The target was a TnsA endonuclease N-terminal domain-containing protein from Paenibacillaceae.

Target sequence: MDWNNKTWEFEDEAYSPKRKFNNKGSQWHPHIIGSFYSFRNSKVVEFESLNERLFYYFLELERDVVRYFVQPIQVPILTDKKEWFHIPDVLVFRQGSQPALIQIK

Starting minibinder, 89 residues: SRAERFLNALSRVLERTERKVANGFSEKEIEKYFDVEMEPSSKGTHRLRLIDNEEGEEFVVDVTEMSDEIKDKVEDIFASIFETLSLAQ

The two are predicted to dock like this:
Amino acid sequence: MDWNNKTWEFEDEAYSPKRKFNNKGSQWHPHIIGSFYSFRNSKVVEFESLNERLFYYFLELERDVVRYFVQPIQVPILTDKKEWFHIPDVLVFRQGSQPALIQIK
Amino acid sequence: SRAERFLNALSRVLERTERKVANGFSEKEIEKYFDVEMEPSSKGTHRLRLIDNEEGEEFVVDVTEMSDEIKDKVEDIFASIFETLSLAQ
């Protein structure tokens, strides 16, 4: 996989942060505690915790990471009684590898 | 060097964070004791700043000042702090 020759405009929109939704899909107001400029994403990335901040800094230093997306998608979890959404924490594109979905524990 | 001092300071922060998590501190409580910032430099690279609120010290390094060995160790420590905080309340 050669991610270095990819344009990212579609992915930047499709995988924009889903922080403003709760696990039921309703609008939510996230508690953003700060932000930093990401060279990998060529834009400001927001974080809600020190844990998120340090993970994003790890990704910025990792030489194989080309781009990453915070809370990129809502995955429906369907039951007979309720609809629930799971929002993975990060989608990471590493040069030479398949994209990885990561859950910050 | 600045890179070595940054690495050593970050290692101390990891050790203290591990002890605090073991003693039941939450991530929010731990945030009072240090901060790490990543800023764009005039060179178009990352500049790292560690703010140690327990010792009242600040350490600054540009990523270009780090050897590959130091950079790998810093990455490992960031990952270790992340893993440690994931165990917090």
């Amino acid at each position: 996989m050669d991610w270095n020759n990819k344009t990212w405009e579609f992915e930047d929109e499709a995988y924009s942060p889903k922080r403003k939704f709760n696990n039921k899909g309703s609008q939510w107001h996230p508690h953003i505690i700060g932000s930093f400029y990401s060279f990998r994403n060529s834009k400001v990335v927001e974080f809600e915790s020190l844990n998120e901040r340090l993970f994003y800094y790890f990704l910025e230093l990792e030489r194989d990471v080309v781009r990453y997306f915070v809370q990129p998608i809502q995955v429906p979890i369907l039951t007979d009684k309720k609809e629930w959404f799971h929002i993975p924490d990060v989608l990471v594109f590493r040069q030479g590898s398949q994209p990885a979905l990561i859950q910050i524990k | 060097s600045r890179a070595e001092r940054f690495l050593n300071a970050l290692s101390r922060v990891l050790e203290r964070t591990e002890r605090k998590v073991a003693n039941g501190f939450s991530e929010k409580e731990i945030e009072k004791y240090f901060d790490v910032e990543m800023e764009p430099s005039s060179k178009g690279t990352h500049r790292l700043r560690l703010i140690d609120n327990e010792e009242g010290e600040e350490f600054v390094v540009d990523v270009t000042e780090m050897s590959d060995e130091i950079k790998d160790k810093v990455e490992d420590i960031f990952a270790s702090i992340f893993e440690t905080l994931s165990l917090a309340q």

All structures and effects described here were predicted rather than measured, and real binding may differ.

The first step, L85V, left predicted binding about the same. In helix 3 of the binder, L85 had rested against target L50, and the shorter valine kept that contact while also meeting target N51. Either aliphatic side chain seemed adequate here, and the starting design remained the running best.

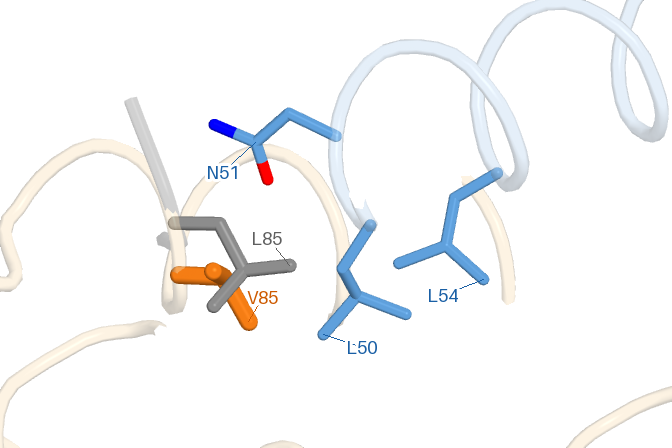
L85V beside target L50, N51 and L54, with the old side chain in gray, the new one in orange and target residues in blue. Only one of the repeated predictions is pictured each time, with dashes for its possible hydrogen bonds; the discussion ignores those that don't recur across predictions.

The swap K71Y was predicted to improve binding. The lysine, also in helix 3, had made no stable contact with the target, whereas tyrosine lay against target L61 and R63 and hydrogen-bonded to the backbone of L61. A rigid ring with a polar tip probably suited this patch by offering both packing surface and a hydrogen bond. Y71 was carried forward.

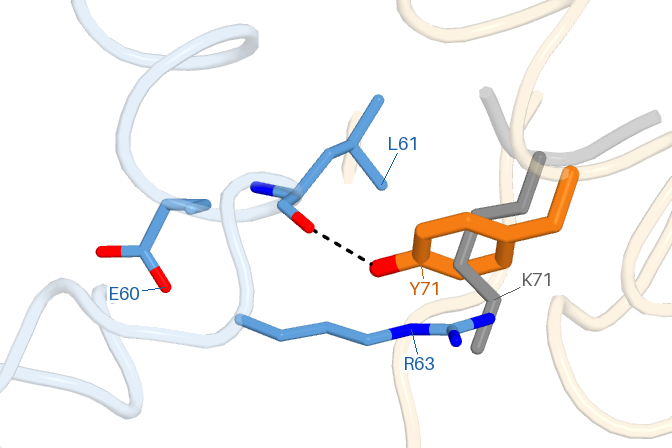
K71Y with target E60, L61 and R63.

I81V had no appreciable predicted effect and was not kept. Isoleucine at this helix 3 position only grazed target L54, as did valine. With so little contact at stake, the missing methyl group apparently cost nothing.

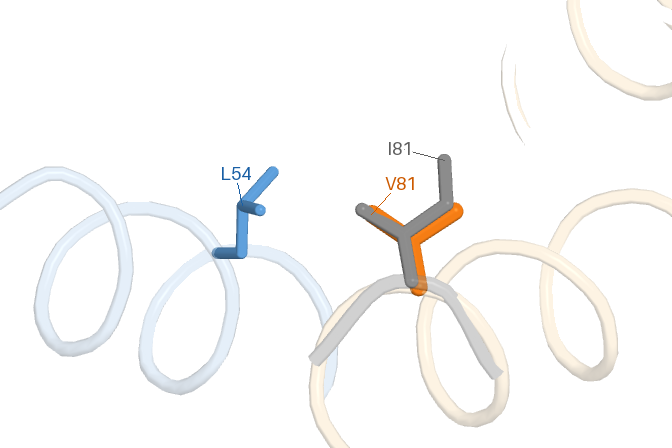
I81V next to target L54.

For A79L, the predicted effect was strongly positive. Alanine in helix 3 had reached only target F58, while leucine spanned target F55 and F58. Binder F78 also gained contact with target F58, and binder L85 with target N51, although binder V36 lost its contact with target L54. The larger hydrophobic side chain most likely filled space beside the aromatic rings that alanine had left open. L79 joined Y71 in the running best.

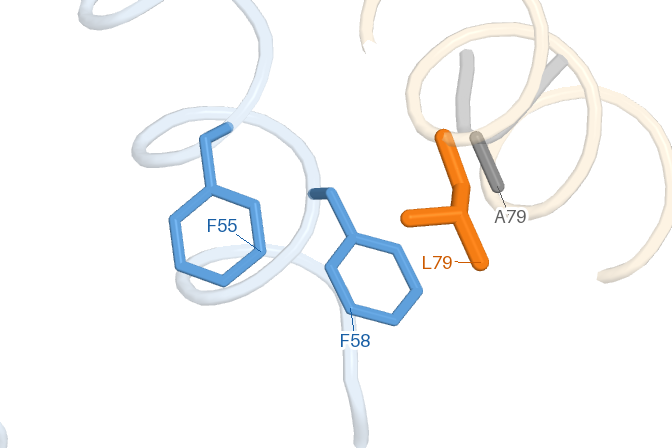
A79L with target F55 and F58.

The next step, E31Y, made little difference to predicted binding. The glutamate in helix 2 had only brushed target L50, and tyrosine both packed against it and hydrogen-bonded to its backbone. However, binder E27 lost its own packing and hydrogen bond there, and binder V36 lost a backbone hydrogen bond to target Y57. The gains and losses may have cancelled, and E31 was retained.

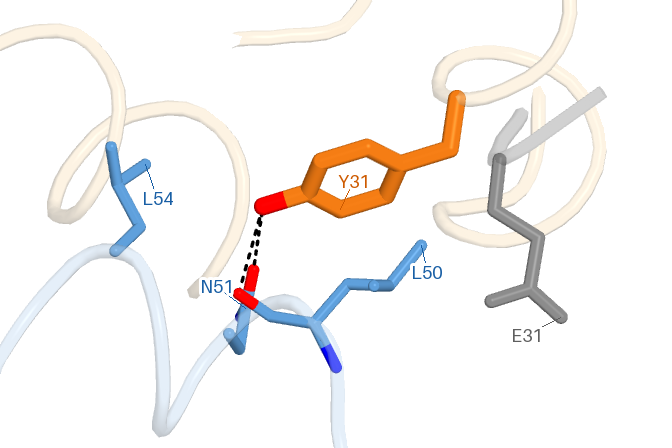
E31Y near target L50, N51 and L54.

With H46R, predicted binding was essentially unchanged. In strand 2, histidine had lain against target F39 and E60 and hydrogen-bonded to E60. Arginine still met F39 and bonded to the backbone of E60, but it brought a positive charge close to target R40. It appeared to be an acceptable substitute with no net advantage, so the running best kept histidine.

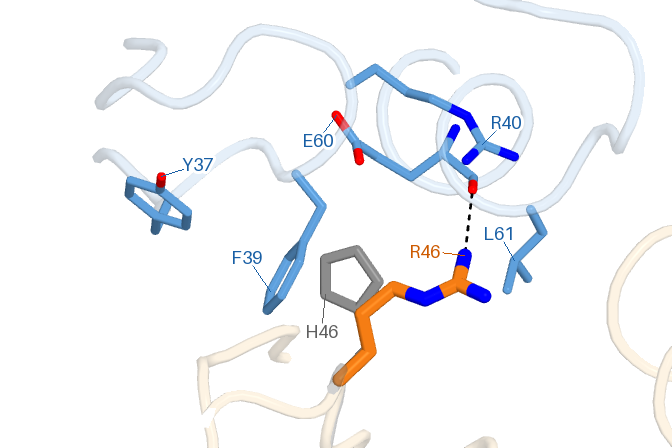
H46R among target Y37, F39, R40, E60 and L61.

At the same position, H46D was predicted to impair binding. Aspartate lost the histidine's packing and hydrogen bond and placed a negative charge near target E60. Since arginine had been tolerated, the site did not seem to require histidine itself. More probably, aspartate was too short to cover target F39 and was repelled by the glutamate. The swap was dropped.

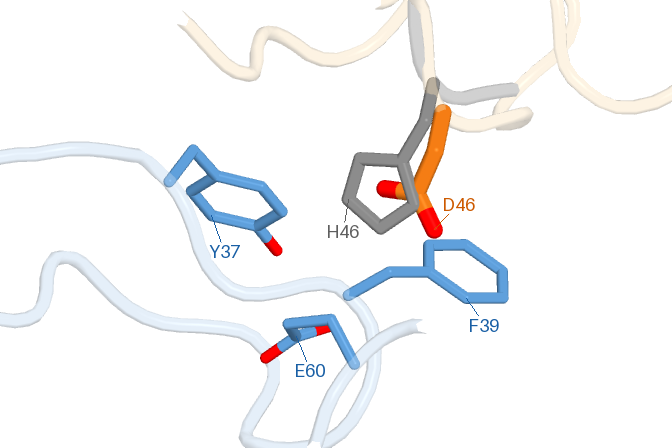
H46D with target Y37, F39 and E60.

D35P had a strongly negative predicted effect and was discarded. The aspartate in strand 1 had formed a salt bridge with target R53, whereas proline made no lasting contact. Neighbouring binder V36 lost its packing and backbone hydrogen bond with target Y57, and other contacts shifted, with binder E37 pairing with target R53 and binder F34 meeting target L54. Proline restricts the backbone and has no amide hydrogen, so it plausibly distorted the strand where it ran along the target.

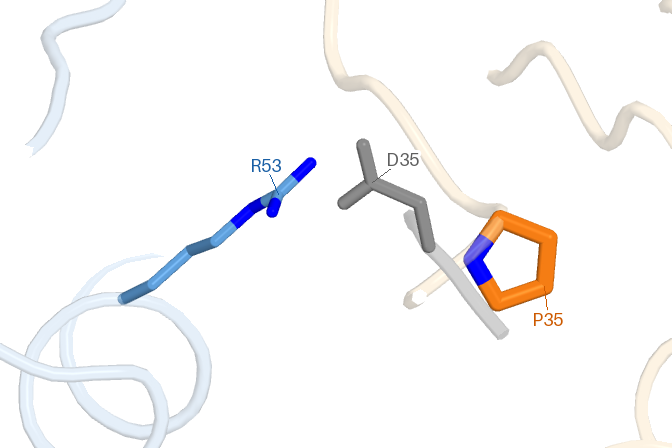
D35P beside target R53.

E31R was predicted to impair binding severely. The original glutamate had only marginal contact with target L50, yet the arginine variant could not be placed on the target with any confidence, leaving no new contacts to interpret. Tyrosine had removed the negative charge without harm, so the added positive charge may have been responsible, but the contacts did not establish a cause. The running best was unchanged.

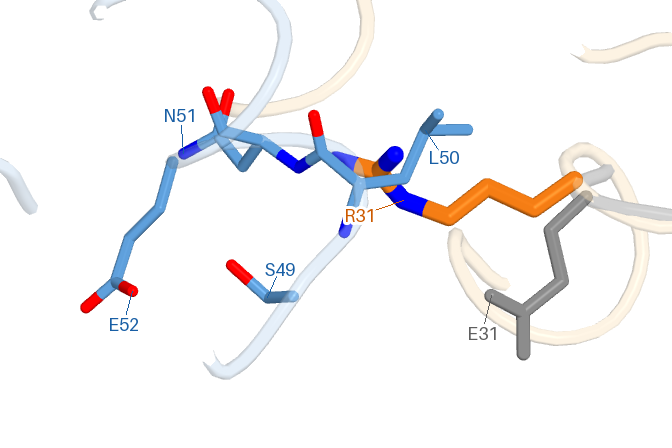
E31R, with the variant overlaid on the earlier design's pose, near target S49, L50, N51 and E52.

After the swap D35Q, predicted binding stayed roughly level, and aspartate was retained. Like proline, glutamine gave up the salt bridge with target R53 and made no stable contact in its place. The bridge therefore looked dispensable, which supported the inference that proline had done its damage through the backbone of strand 1.

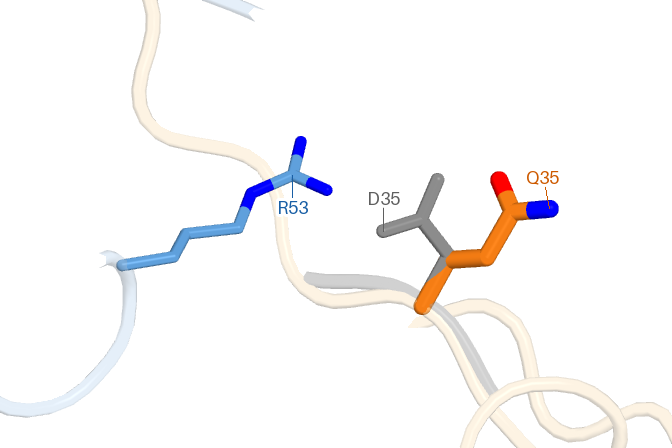
D35Q beside target R53.

The predicted effect of L79N was negative, and large. Asparagine kept contact with target F58 but no longer reached target F55, and binder F78 also came away from F58. Although close to leucine in size, asparagine carries a polar amide, which is costly to remove from water and was probably a poor match for this aromatic surface. Leucine stayed in the running best.

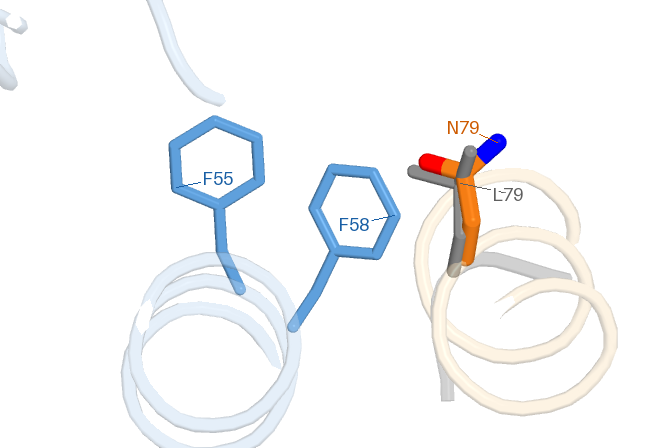
L79N with target F55 and F58.

E27N, in helix 2, was predicted to impair binding and was not adopted. Glutamate had packed against target L50 and N51 and hydrogen-bonded to their backbone, whereas asparagine made only faint contact with N51. These residues begin a target helix, where exposed backbone amides commonly favor an acidic partner. The shorter, neutral side chain presumably lacked the reach or the charge to cap it.

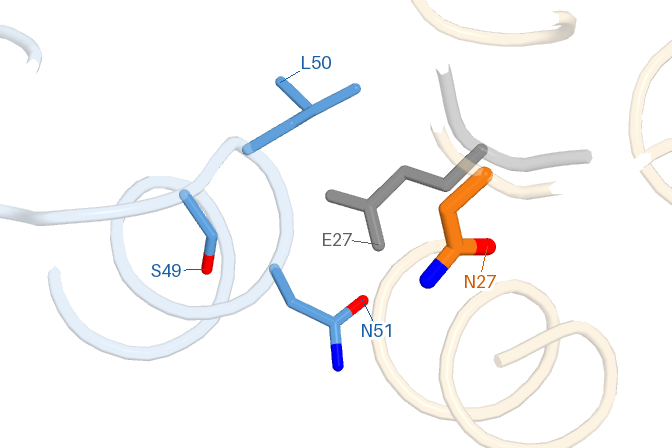
E27N near target S49, L50 and N51.

For L79I, the predicted effect was negative. Isoleucine touched target F55 and F58 just as leucine had, but binder F78 lost contact with target F58, and binder L85 with target N51. The contacts of position 79 itself did not explain the decline. Branching next to the backbone may have altered how helix 3 sat on the target, and leucine was again retained.

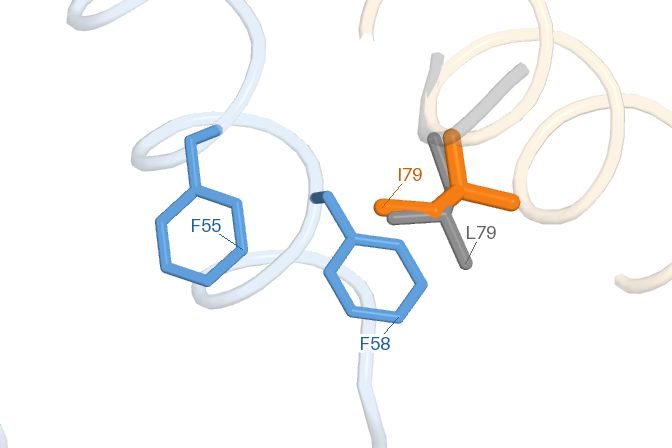
L79I with target F55 and F58.

The step G44Y was neutral for predicted binding and was not carried forward. Glycine in strand 2 lay at the fringe of target F39, and the much larger tyrosine engaged it no further. Nearby, binder H46 exchanged its hydrogen bond with target E60 for one to the backbone of target Y37. The added bulk seemed to find little to pack against.

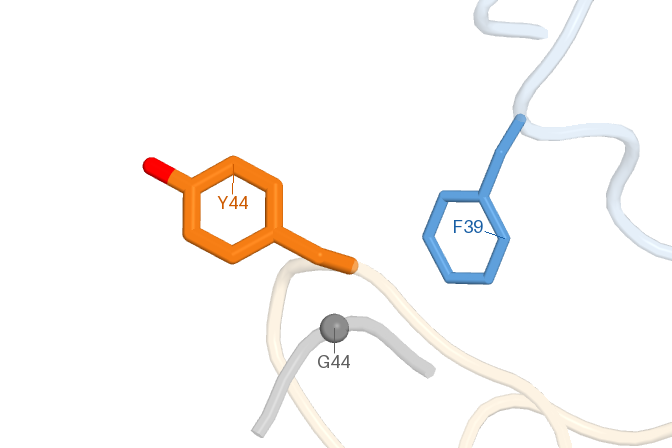
G44Y next to target F39.

S1H left predicted binding much as it was. Neither serine nor histidine, in the loop at the binder's N terminus, made a persistent contact with the target, so the position appeared to lie outside the interface. Serine was kept.

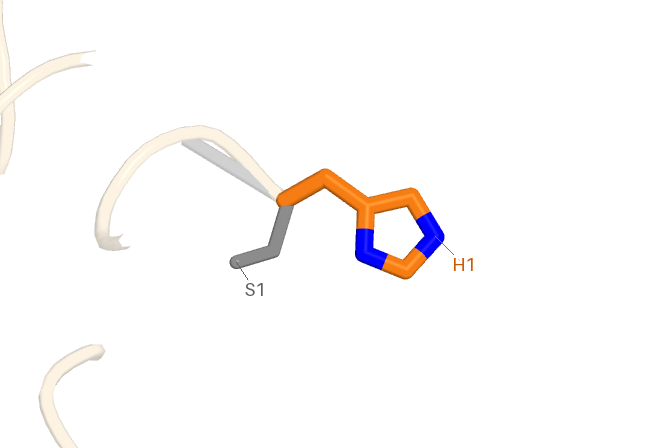
S1H, with no target residue close enough to be drawn.

The swap E75R was predicted to improve binding. The glutamate in helix 3 had packed against target F58, L61 and E62, which put its negative charge beside that of E62. Arginine preserved the packing and formed a salt bridge with E62. Turning a repulsion into an attraction probably outweighed the new proximity to positively charged target R63. R75 entered the running best alongside Y71 and L79.

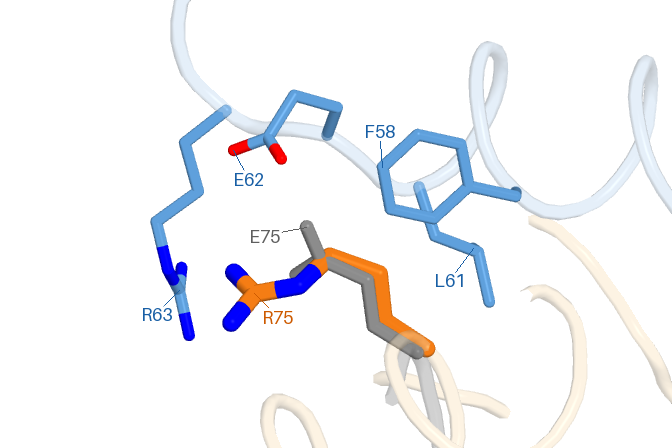
E75R among target F58, L61, E62 and R63.

On that background, L79Y produced no clear change in predicted binding. Tyrosine covered target F55 and F58 as leucine had, and binder F82 gained contact with target L54. The site evidently had room for an aromatic ring, consistent with a need for ample nonpolar surface, but the running best kept leucine.

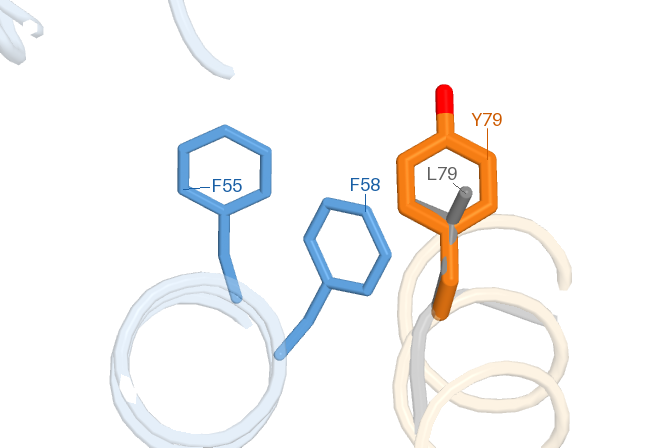
L79Y with target F55 and F58.

The predicted effect of F82H was negligible. Phenylalanine in helix 3 had nestled against target N51, F55 and I104. Histidine maintained those contacts and added hydrogen bonds to the side chain and backbone of N51. These bonds may only have repaid the cost of burying a more polar ring, and phenylalanine was retained.

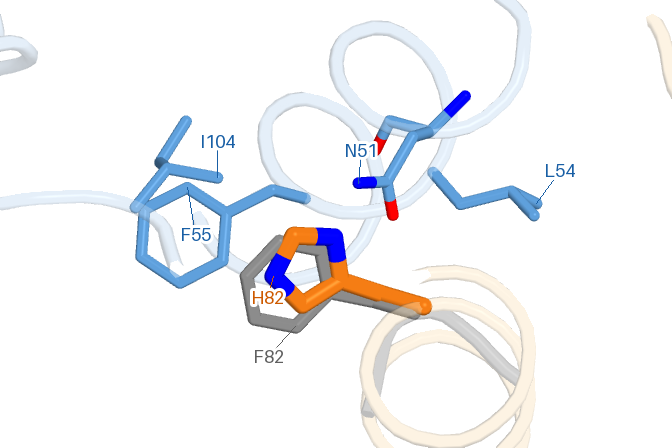
F82H among target N51, L54, F55 and I104.

With M38S, predicted binding held about steady. Methionine in strand 1 had stretched across target F36, Y57, E60 and L61, whereas serine kept only the packing and backbone hydrogen bond with Y57. Meanwhile, binder H46 gained contact with target F36, and binder F78 with target L54. The backbone bond may have mattered more than the side chain, or these other residues may have compensated. The swap was not kept.

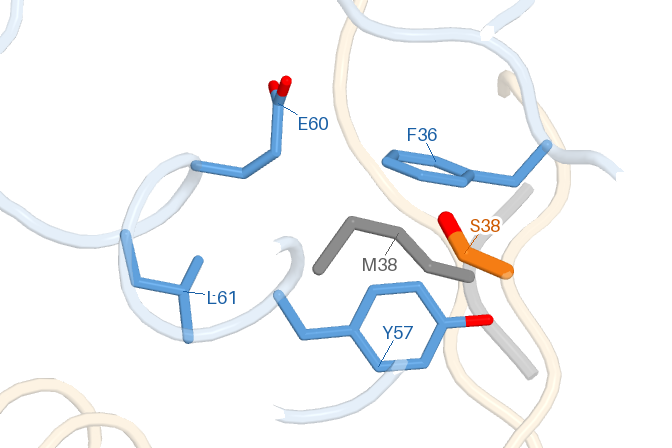
M38S with target F36, Y57, E60 and L61.

The best design overall carried K71Y, A79L and E75R, all in helix 3. It was predicted to bind far better than the starting design, and its interface was modelled with confidence.

Final sequence: SRAERFLNALSRVLERTERKVANGFSEKEIEKYFDVEMEPSSKGTHRLRLIDNEEGEEFVVDVTEMSDEIYDKVRDIFLSIFETLSLAQ

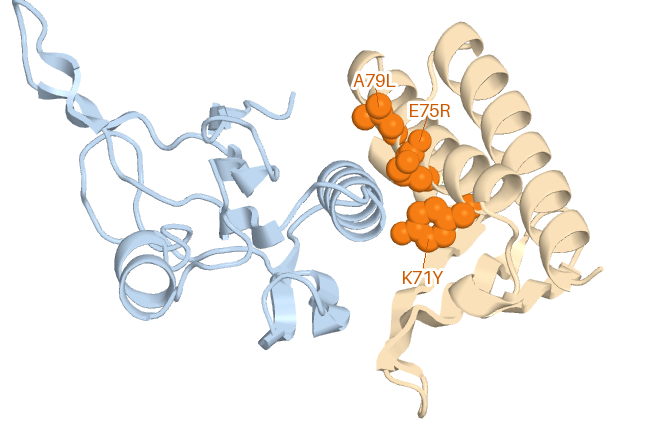
The whole final complex, with the target in pale blue, the binder in pale orange and the side chains that differ from the start as orange spheres.

Taken together, the predictions favored a binder that laid helix 3 along the hydrophobic face formed by target L54, F55, Y57, F58 and L61. Binder position 79 did best with leucine or tyrosine spanning target F55 and F58. Tyrosine was favored at 71, against target L61 and R63, and arginine at 75, opposite target E62. Binder F78 and F82 contributed aromatic packing, although F78 was never varied and histidine served equally at 82. Valine sufficed at 81 and at 85.

Outside that helix, the predictions favored glutamate at binder position 27, at the start of the target helix, and histidine or arginine at 46, against target F39 and E60. They also appeared to favor an undistorted strand 1, with backbone hydrogen bonds to target R53 and Y57, while tolerating glutamine at 35 and serine at 38. The binder residues to avoid, on these predictions, were alanine, asparagine and, to a lesser degree, isoleucine at 79, proline at 35, arginine at 31, asparagine at 27, and acidic side chains at 46 or 75, where they faced the target's own glutamates.